The target was an Fe2OG dioxygenase domain-containing protein from Chitinimonas.

Target sequence: MPIGFRAGRQQTGYQTFTFLHVKWPTWLGSRLLGFDGHLIFYPAGSHIPPHIDQVANGCHYRINLVLWQPARGGEFVCHDVQGRPCWSLGRRLFFFRPDQMTHSISRCESRRLVLSLGWALRDR

Starting binder sequence: LLEYYRKFNEVAQNPEKYKDKRELERILREIYEGIKREYKRMSPERLRNYAKLIEHFKYSIADYIKKAAKYDPEAARILAKYYRRIFGEQ

Co-folded model of the target and the binder:
Amino acid sequence: MPIGFRAGRQQTGYQTFTFLHVKWPTWLGSRLLGFDGHLIFYPAGSHIPPHIDQVANGCHYRINLVLWQPARGGEFVCHDVQGRPCWSLGRRLFFFRPDQMTHSISRCESRRLVLSLGWALRDR
Amino acid sequence: LLEYYRKFNEVAQNPEKYKDKRELERILREIYEGIKREYKRMSPERLRNYAKLIEHFKYSIADYIKKAAKYDPEAARILAKYYRRIFGEQ
């Protein structure tokens, strides 16, 4: 598991630090495929274009807790195919399906920091 | 509806996948026609649900077109044509 921050996908300036990455062995017979934890750093000017995370298998879930939100920009928007937003509490806590919901972050005017926890379950 | 905007974004991001500009234009026309069909089928209330995401797509695609203009100006021109049709006719 890499130590330190790495450049994020999409060539958009954000960086991630993975502090937790656990792959659950399938031979143990549970639905759990694994879980992960990241710190995501968005310097000023960074963004994430709208996308769905491509996954090989399973149902993927993610909780994002915004530790630092810029005064302008850095808006997380996440909607399903019917246009319904993901579950949220204020502008700081989000629960969503990154594999099924289109999500994006608008350009950050100043820095943004997010604690992201995810897990995946095997399809039934 | 979001599937069409995601496809447009992917096409704008990776125009080099379409060496044949005829194919690029065909794909973009299909996206445009698909978006038009979805707008006809949806109520104004449902369309408002997508407004913030569509705005994010607009800026993302514009940025990709600007980048493409530096290395494949013809692809950028075709992309810009459909950009104006999809976002400018609204």
């Amino acid at each position: 598991m890499p130590i330190g921050f790495r450049a994020g996908r999409q060539q958009t300036g954000y960086q991630t630090f993975t502090f937790l990455h656990v792959k659950w062995p399938t031979w143990l017979g549970s639905r759990l495929l694994g879980f992960d934890g990241h710190l995501i750093f968005y310097p000023a000017g960074s963004h994430i274009p709208p996308h769905i995370d491509q996954v090989a298998n399973g149902c993927h879930y993610r909780i994002n807790l915004v530790l630092w939100q810029p005064a302008r920009g850095g808006e997380f928007v996440c909607h399903d195919v019917q246009g319904r937003p993901c579950w949220s509490l204020g502008r700081r806590l989000f629960f969503f399906r990154p594999d099924q919901m289109t999500h994006s972050i608008s350009r950050c005017e100043s820095r943004r920091l997010v604690l992201s926890l995810g897990w995946a379950l095997r399809d039934r | 509806l979001l599937e069409y905007y995601r496809k447009f974004n992917e096409v704008a991001q990776n125009p080099e996948k379409y060496k044949d500009k005829r194919e690029l234009e065909r794909i973009l026309r299909e996206i445009y026609e698909g978006i038009k069909r979805e707008y006809k089928r949806m109520s104004p209330e449902r369309l408002r649900n997508y407004a913030k995401l569509i705005e994010h797509f607009k800026y993302s695609i514009a940025d990709y077109i600007k980048k493409a203009a530096k290395y494949d100006p013809e692809a950028a021109r075709i992309l810009a044509k459909y950009y104006r049709r999809i976002f400018g006719e609204q």

All structures and effects on binding were computed, not measured.

In the first trial, with N9D on the binder, predicted recognition of the target was poorer. N9, in helix 1, had grazed target P49 and P50, and the variant could not be placed reliably. A negative charge may be poorly accommodated beside these nonpolar rings. The starting design remained the baseline.

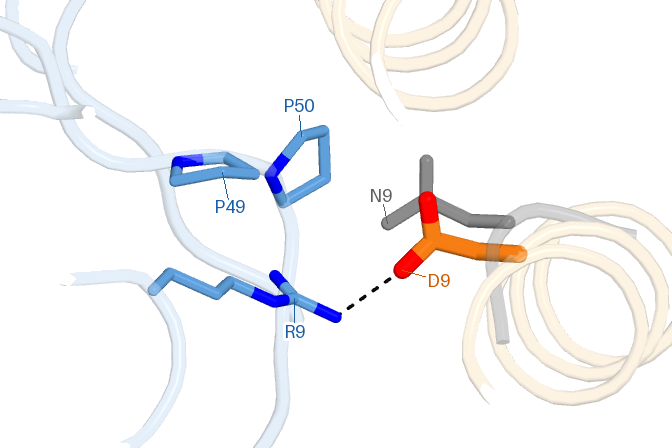
N9D near target P49 and P50, with the old side chain in gray, the new one in orange and target residues in blue. Throughout, dashed lines are the polar contacts of just the one model drawn; the discussion ignores those that don't recur across predictions.

Taken alone, K67M was predicted to bind about as tightly as the baseline. K67, in helix 3, had only brushed target Q11, and methionine made no lasting contact. The lysine appeared dispensable, but the change was not kept.

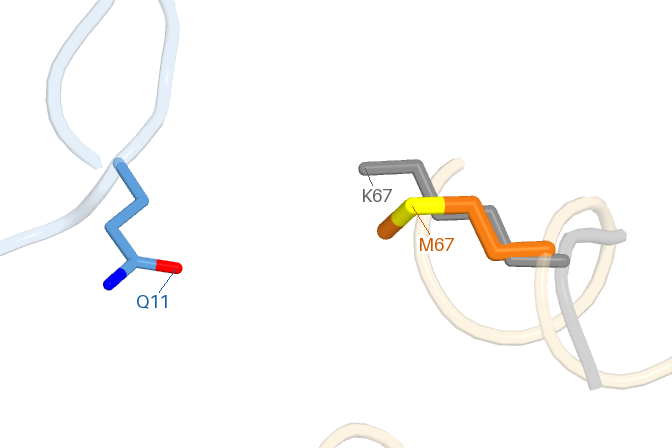
K67M near target Q11.

Following Q13E+Y50F, the target was expected to be bound better. Position 13, in helix 1, had no stable contact before or after. In helix 3, Y50 had hydrogen-bonded to the backbone of target V81 and rested against Q82 and G83, whereas F50 lay against all of them without the bond. The ring thus seemed sufficient on this loop, although neither change could be credited alone. The pair entered the baseline.

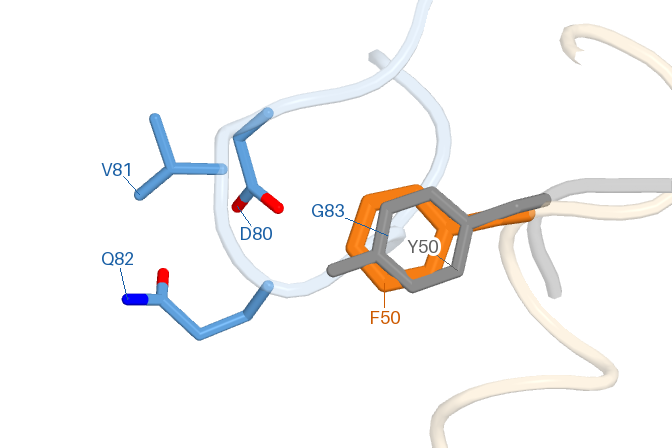
Y50F beside target V81, Q82 and G83.

With D63N, predicted affinity increased. The light contact of this helix 3 residue moved from target R107 to H47, and binder Y59 now leaned against both. Removing the charge may have let this part of the helix settle more favorably. The change was carried forward.

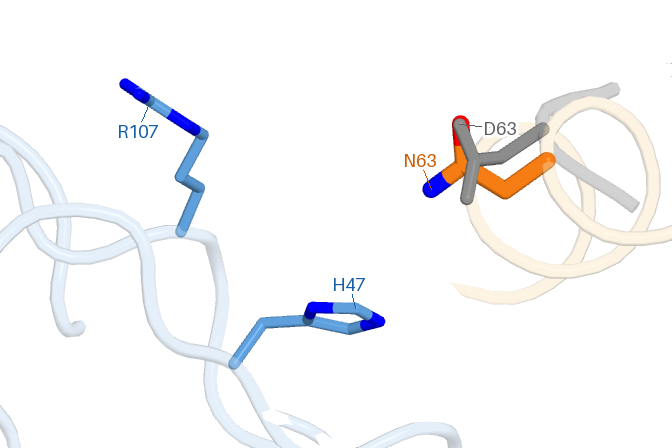
D63N near target H47 and R107.

The predicted outcome for F50Q+H56Q, relative to the baseline, was a large loss. F50 had covered the target's V81–G83 loop, while H56, also in helix 3, had contacted P50, V77 and S106 and hydrogen-bonded to S104. No reliable binding arrangement emerged. Flexible, polar glutamine may have replaced either ring poorly, but the effects were not separated.

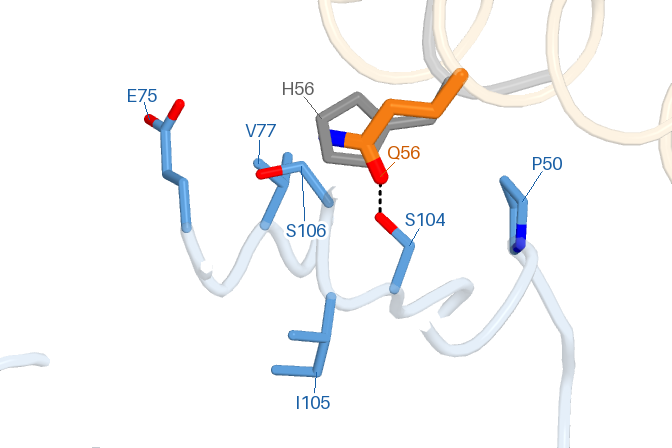
H56Q near target P50, V77, S104 and S106.

When the binder carried L2F+F57L, its computed affinity fell sharply. L2, in helix 1, had skimmed target H79, D80 and T102, and F57, in helix 3, had sat against P50 and T102. The variant's position on the target was uncertain. Leucine may have filled the space of the F57 ring poorly, though added bulk at position 2 could also have contributed.

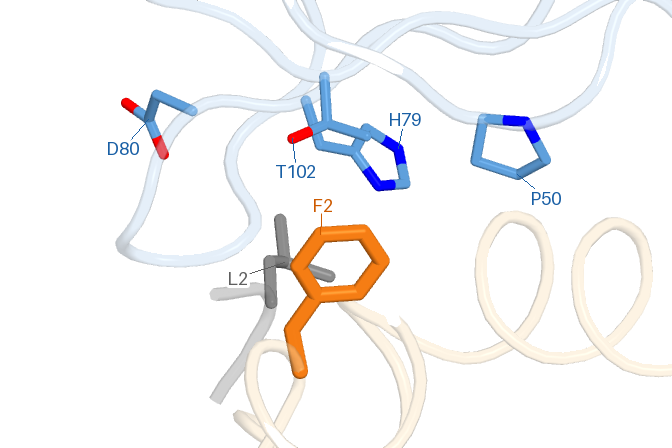
L2F near target H79, D80 and T102.

In the L53W+F57D variant, predicted recognition was far poorer. L53, in helix 3, had nestled among target P50, V77, H79 and T102, sharing P50 and T102 with F57. No dependable complex was obtained. Tryptophan may have crowded this largely nonpolar patch, and aspartate would have brought a charge into it.

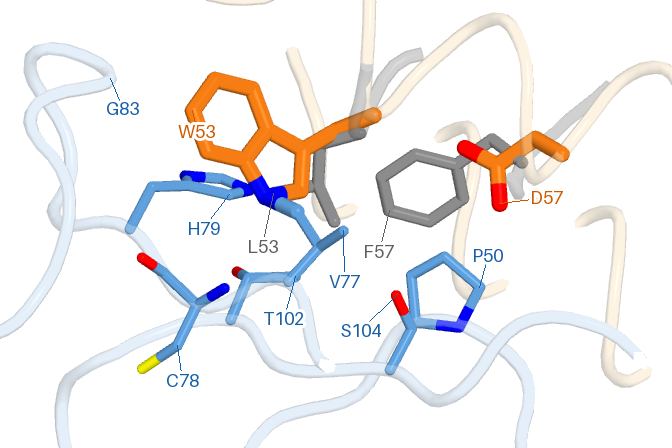
L53W+F57D near target P50, V77, H79 and T102.

The F50G+L53R variant was predicted to bind much less tightly than the baseline, and it had no well-defined placement. Glycine removed the ring that had covered target V81–G83 and tends to weaken helices. Arginine put a long, charged side chain where leucine had met V77 and its neighbors. Either could account for the result.

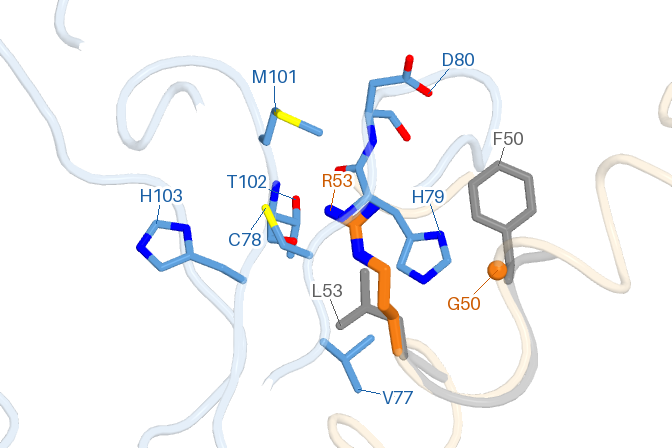
F50G+L53R laid onto the earlier design's pose, near target V77, H79 and T102.

Following L53M+F57L, the target was expected to be bound far worse. M53 retained leucine's partners and also reached target C78, while L57 kept P50 but lost T102. The binder shifted, separating its R6 from target H51 and its H56 from P50, and breaking the backbone hydrogen bond between its N49 and target H79. Preserving hydrophobic character was not enough, which suggested that shape mattered here.

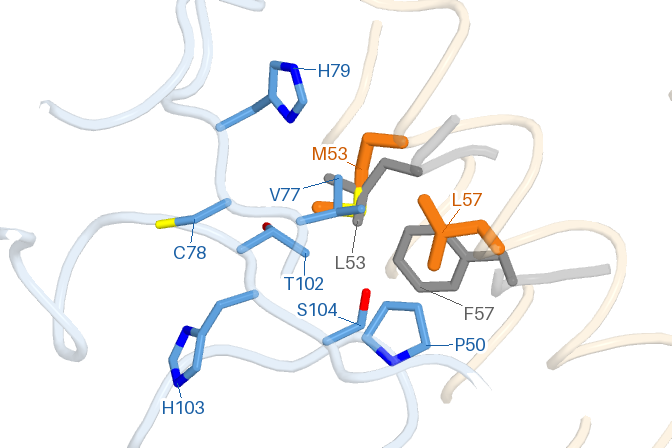
L53M+F57L near target P50, V77, C78, H79 and T102.

With N49F+L53N, predicted affinity decreased greatly. N49, in helix 3, had touched target G83 alongside its backbone bond to H79, and L53 had occupied the adjacent nonpolar patch. The variant could not be positioned with confidence. A ring may have been too bulky beside G83, and asparagine too short and polar to replace leucine.

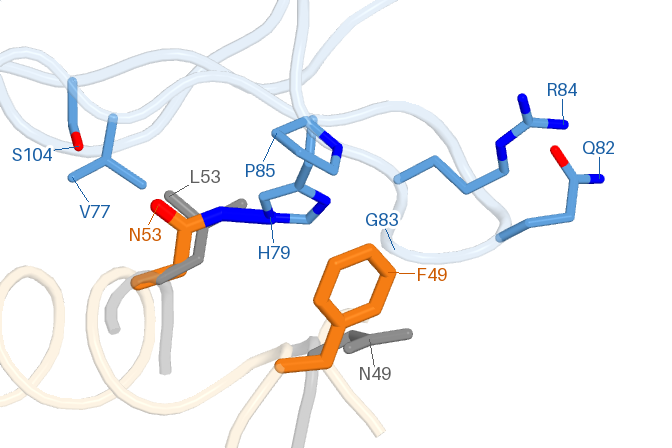
N49F+L53N near target V77, H79 and G83.

The predicted outcome for I86V was essentially a wash. Neither side chain at this helix 4 position made sustained contact with the target, so removing a methyl group plausibly mattered little. The baseline kept isoleucine.

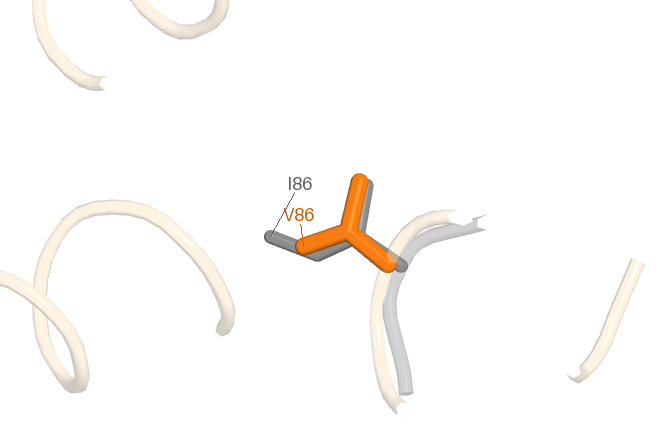
I86V, with no target residue close enough to be drawn.

When the binder carried R6V, its computed affinity dropped steeply. R6 had extended from helix 1 along target H51, I52 and T102, hydrogen-bonding to T102. Valine offers neither that reach nor a side-chain donor, and no reliable complex was found. This single change pointed to R6 as an anchor.

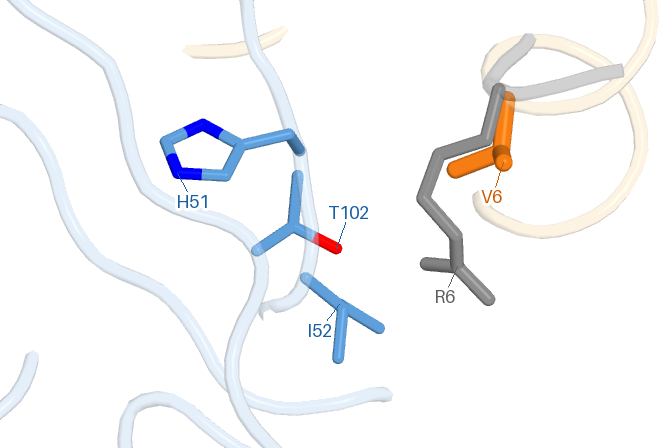
R6V near target H51, I52 and T102.

In the L2F+K52N variant, predicted recognition was poorer. F2 pressed against target H79, which leucine had only grazed. In helix 3, N52 retained contact with target V77 but lost lysine's salt bridge to E75. Binder R46 gained contact with target Q82, while the bond from N49 to H79 disappeared. The missing charge pair was a plausible cause, though it was not tested alone.

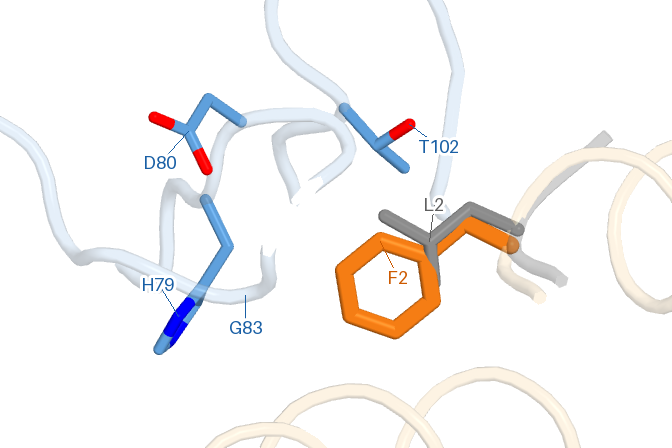
L2F near target H79, D80 and T102.

Taken alone, L53N was predicted to bind less tightly than the baseline. Asparagine touched and hydrogen-bonded to target H79 but gave up P50, V77 and T102, and the N49 backbone bond was again lost. The new polar contact apparently did not repay the lost packing. The decline was milder than for N49F+L53N, suggesting that N49F had added its own penalty.

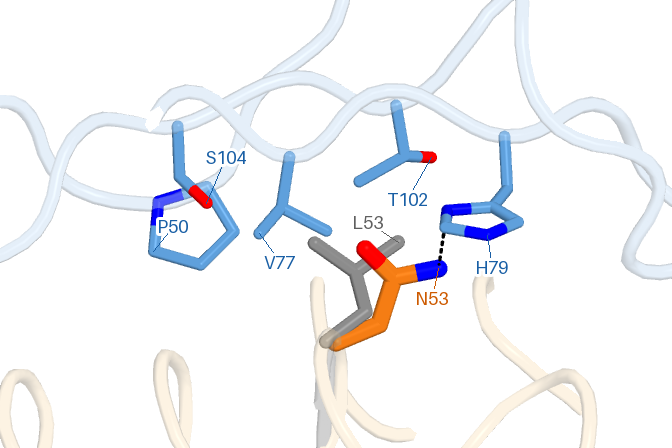
L53N near target P50, V77, H79 and T102.

Following N49T+H56N, the target was expected to be bound better. T49 stayed against target G83 without the backbone bond to H79. N56 kept the contact with P50 and the hydrogen bond to S104, but no longer reached V77 or S106. The contacts did not explain the gain or assign it to either change, although those lost were evidently not essential. Both changes joined the baseline.

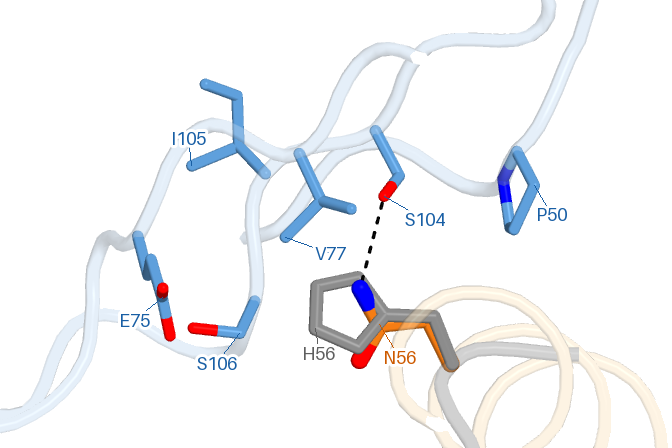
H56N near target P50, V77 and S104.

With N9T+I31V, predicted affinity increased. T9 brushed target P49 and no longer P50, and position 31, in helix 2, had no persistent contact in either form. Along helix 3, binder S60 gained a hydrogen bond to target H47, and Y64 came to rest on P49. The benefit may therefore have been indirect, and it could not be traced to one change. Both were kept.

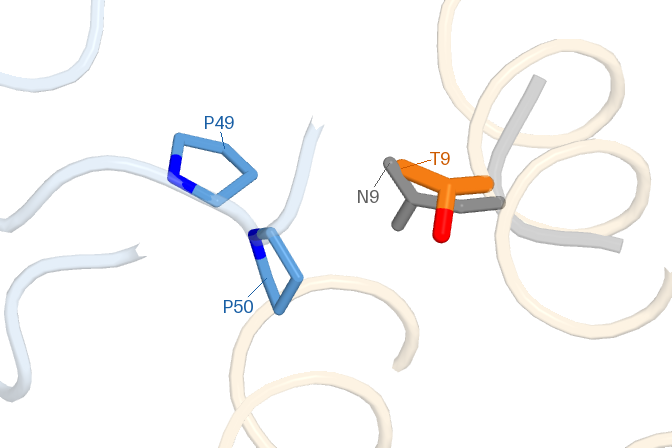
N9T near target P49 and P50.

The best design carried N9T+Q13E+I31V+N49T+Y50F+H56N+D63N. It had a confidently modelled interface and was predicted to bind far better than the starting design.

Final binder sequence: LLEYYRKFTEVAENPEKYKDKRELERILREVYEGIKREYKRMSPERLRTFAKLIENFKYSIANYIKKAAKYDPEAARILAKYYRRIFGEQ

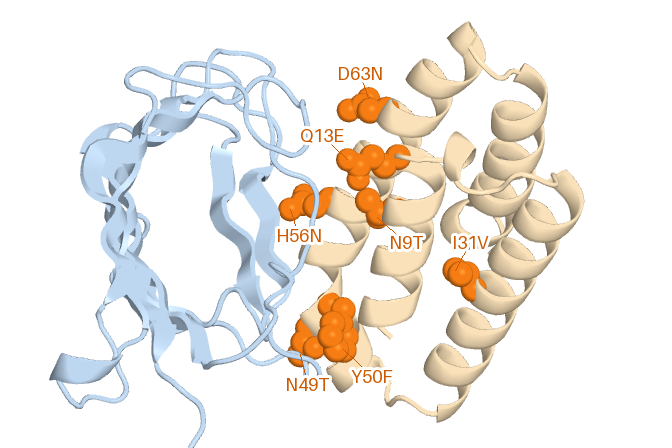
The final complex, with the target in pale blue, the binder in pale orange and side chains that differ from the start as orange spheres.

For this target, the predictions favored an interface carried by binder helix 3 and anchored from helix 1 by R6, a long hydrogen-bond donor reaching target T102. At the center, they favored leucine at binder position 53 and, with evidence only from paired changes, phenylalanine at 57, covering target P50, V77, H79 and T102. The preferred design also set an aromatic ring at binder position 50 against the target's V81–G83 loop, a positive charge at 52 opposite E75, and a compact polar residue at 56 bonding to S104. Small, uncharged residues suited binder positions 9, 49 and 63. At the edges, binder R46 bonded to the backbone of target Q82, and Y59, S60 and Y64 engaged the region of H47, P49 and R107, though none was varied directly.

The predictions argued against shortening binder R6, putting aspartate at 9 or 63, and making 53 polar. Less directly, they disfavored bulk at 49, loss of the charge at 52, reshaping 53 and 57, and removing the ring at 50.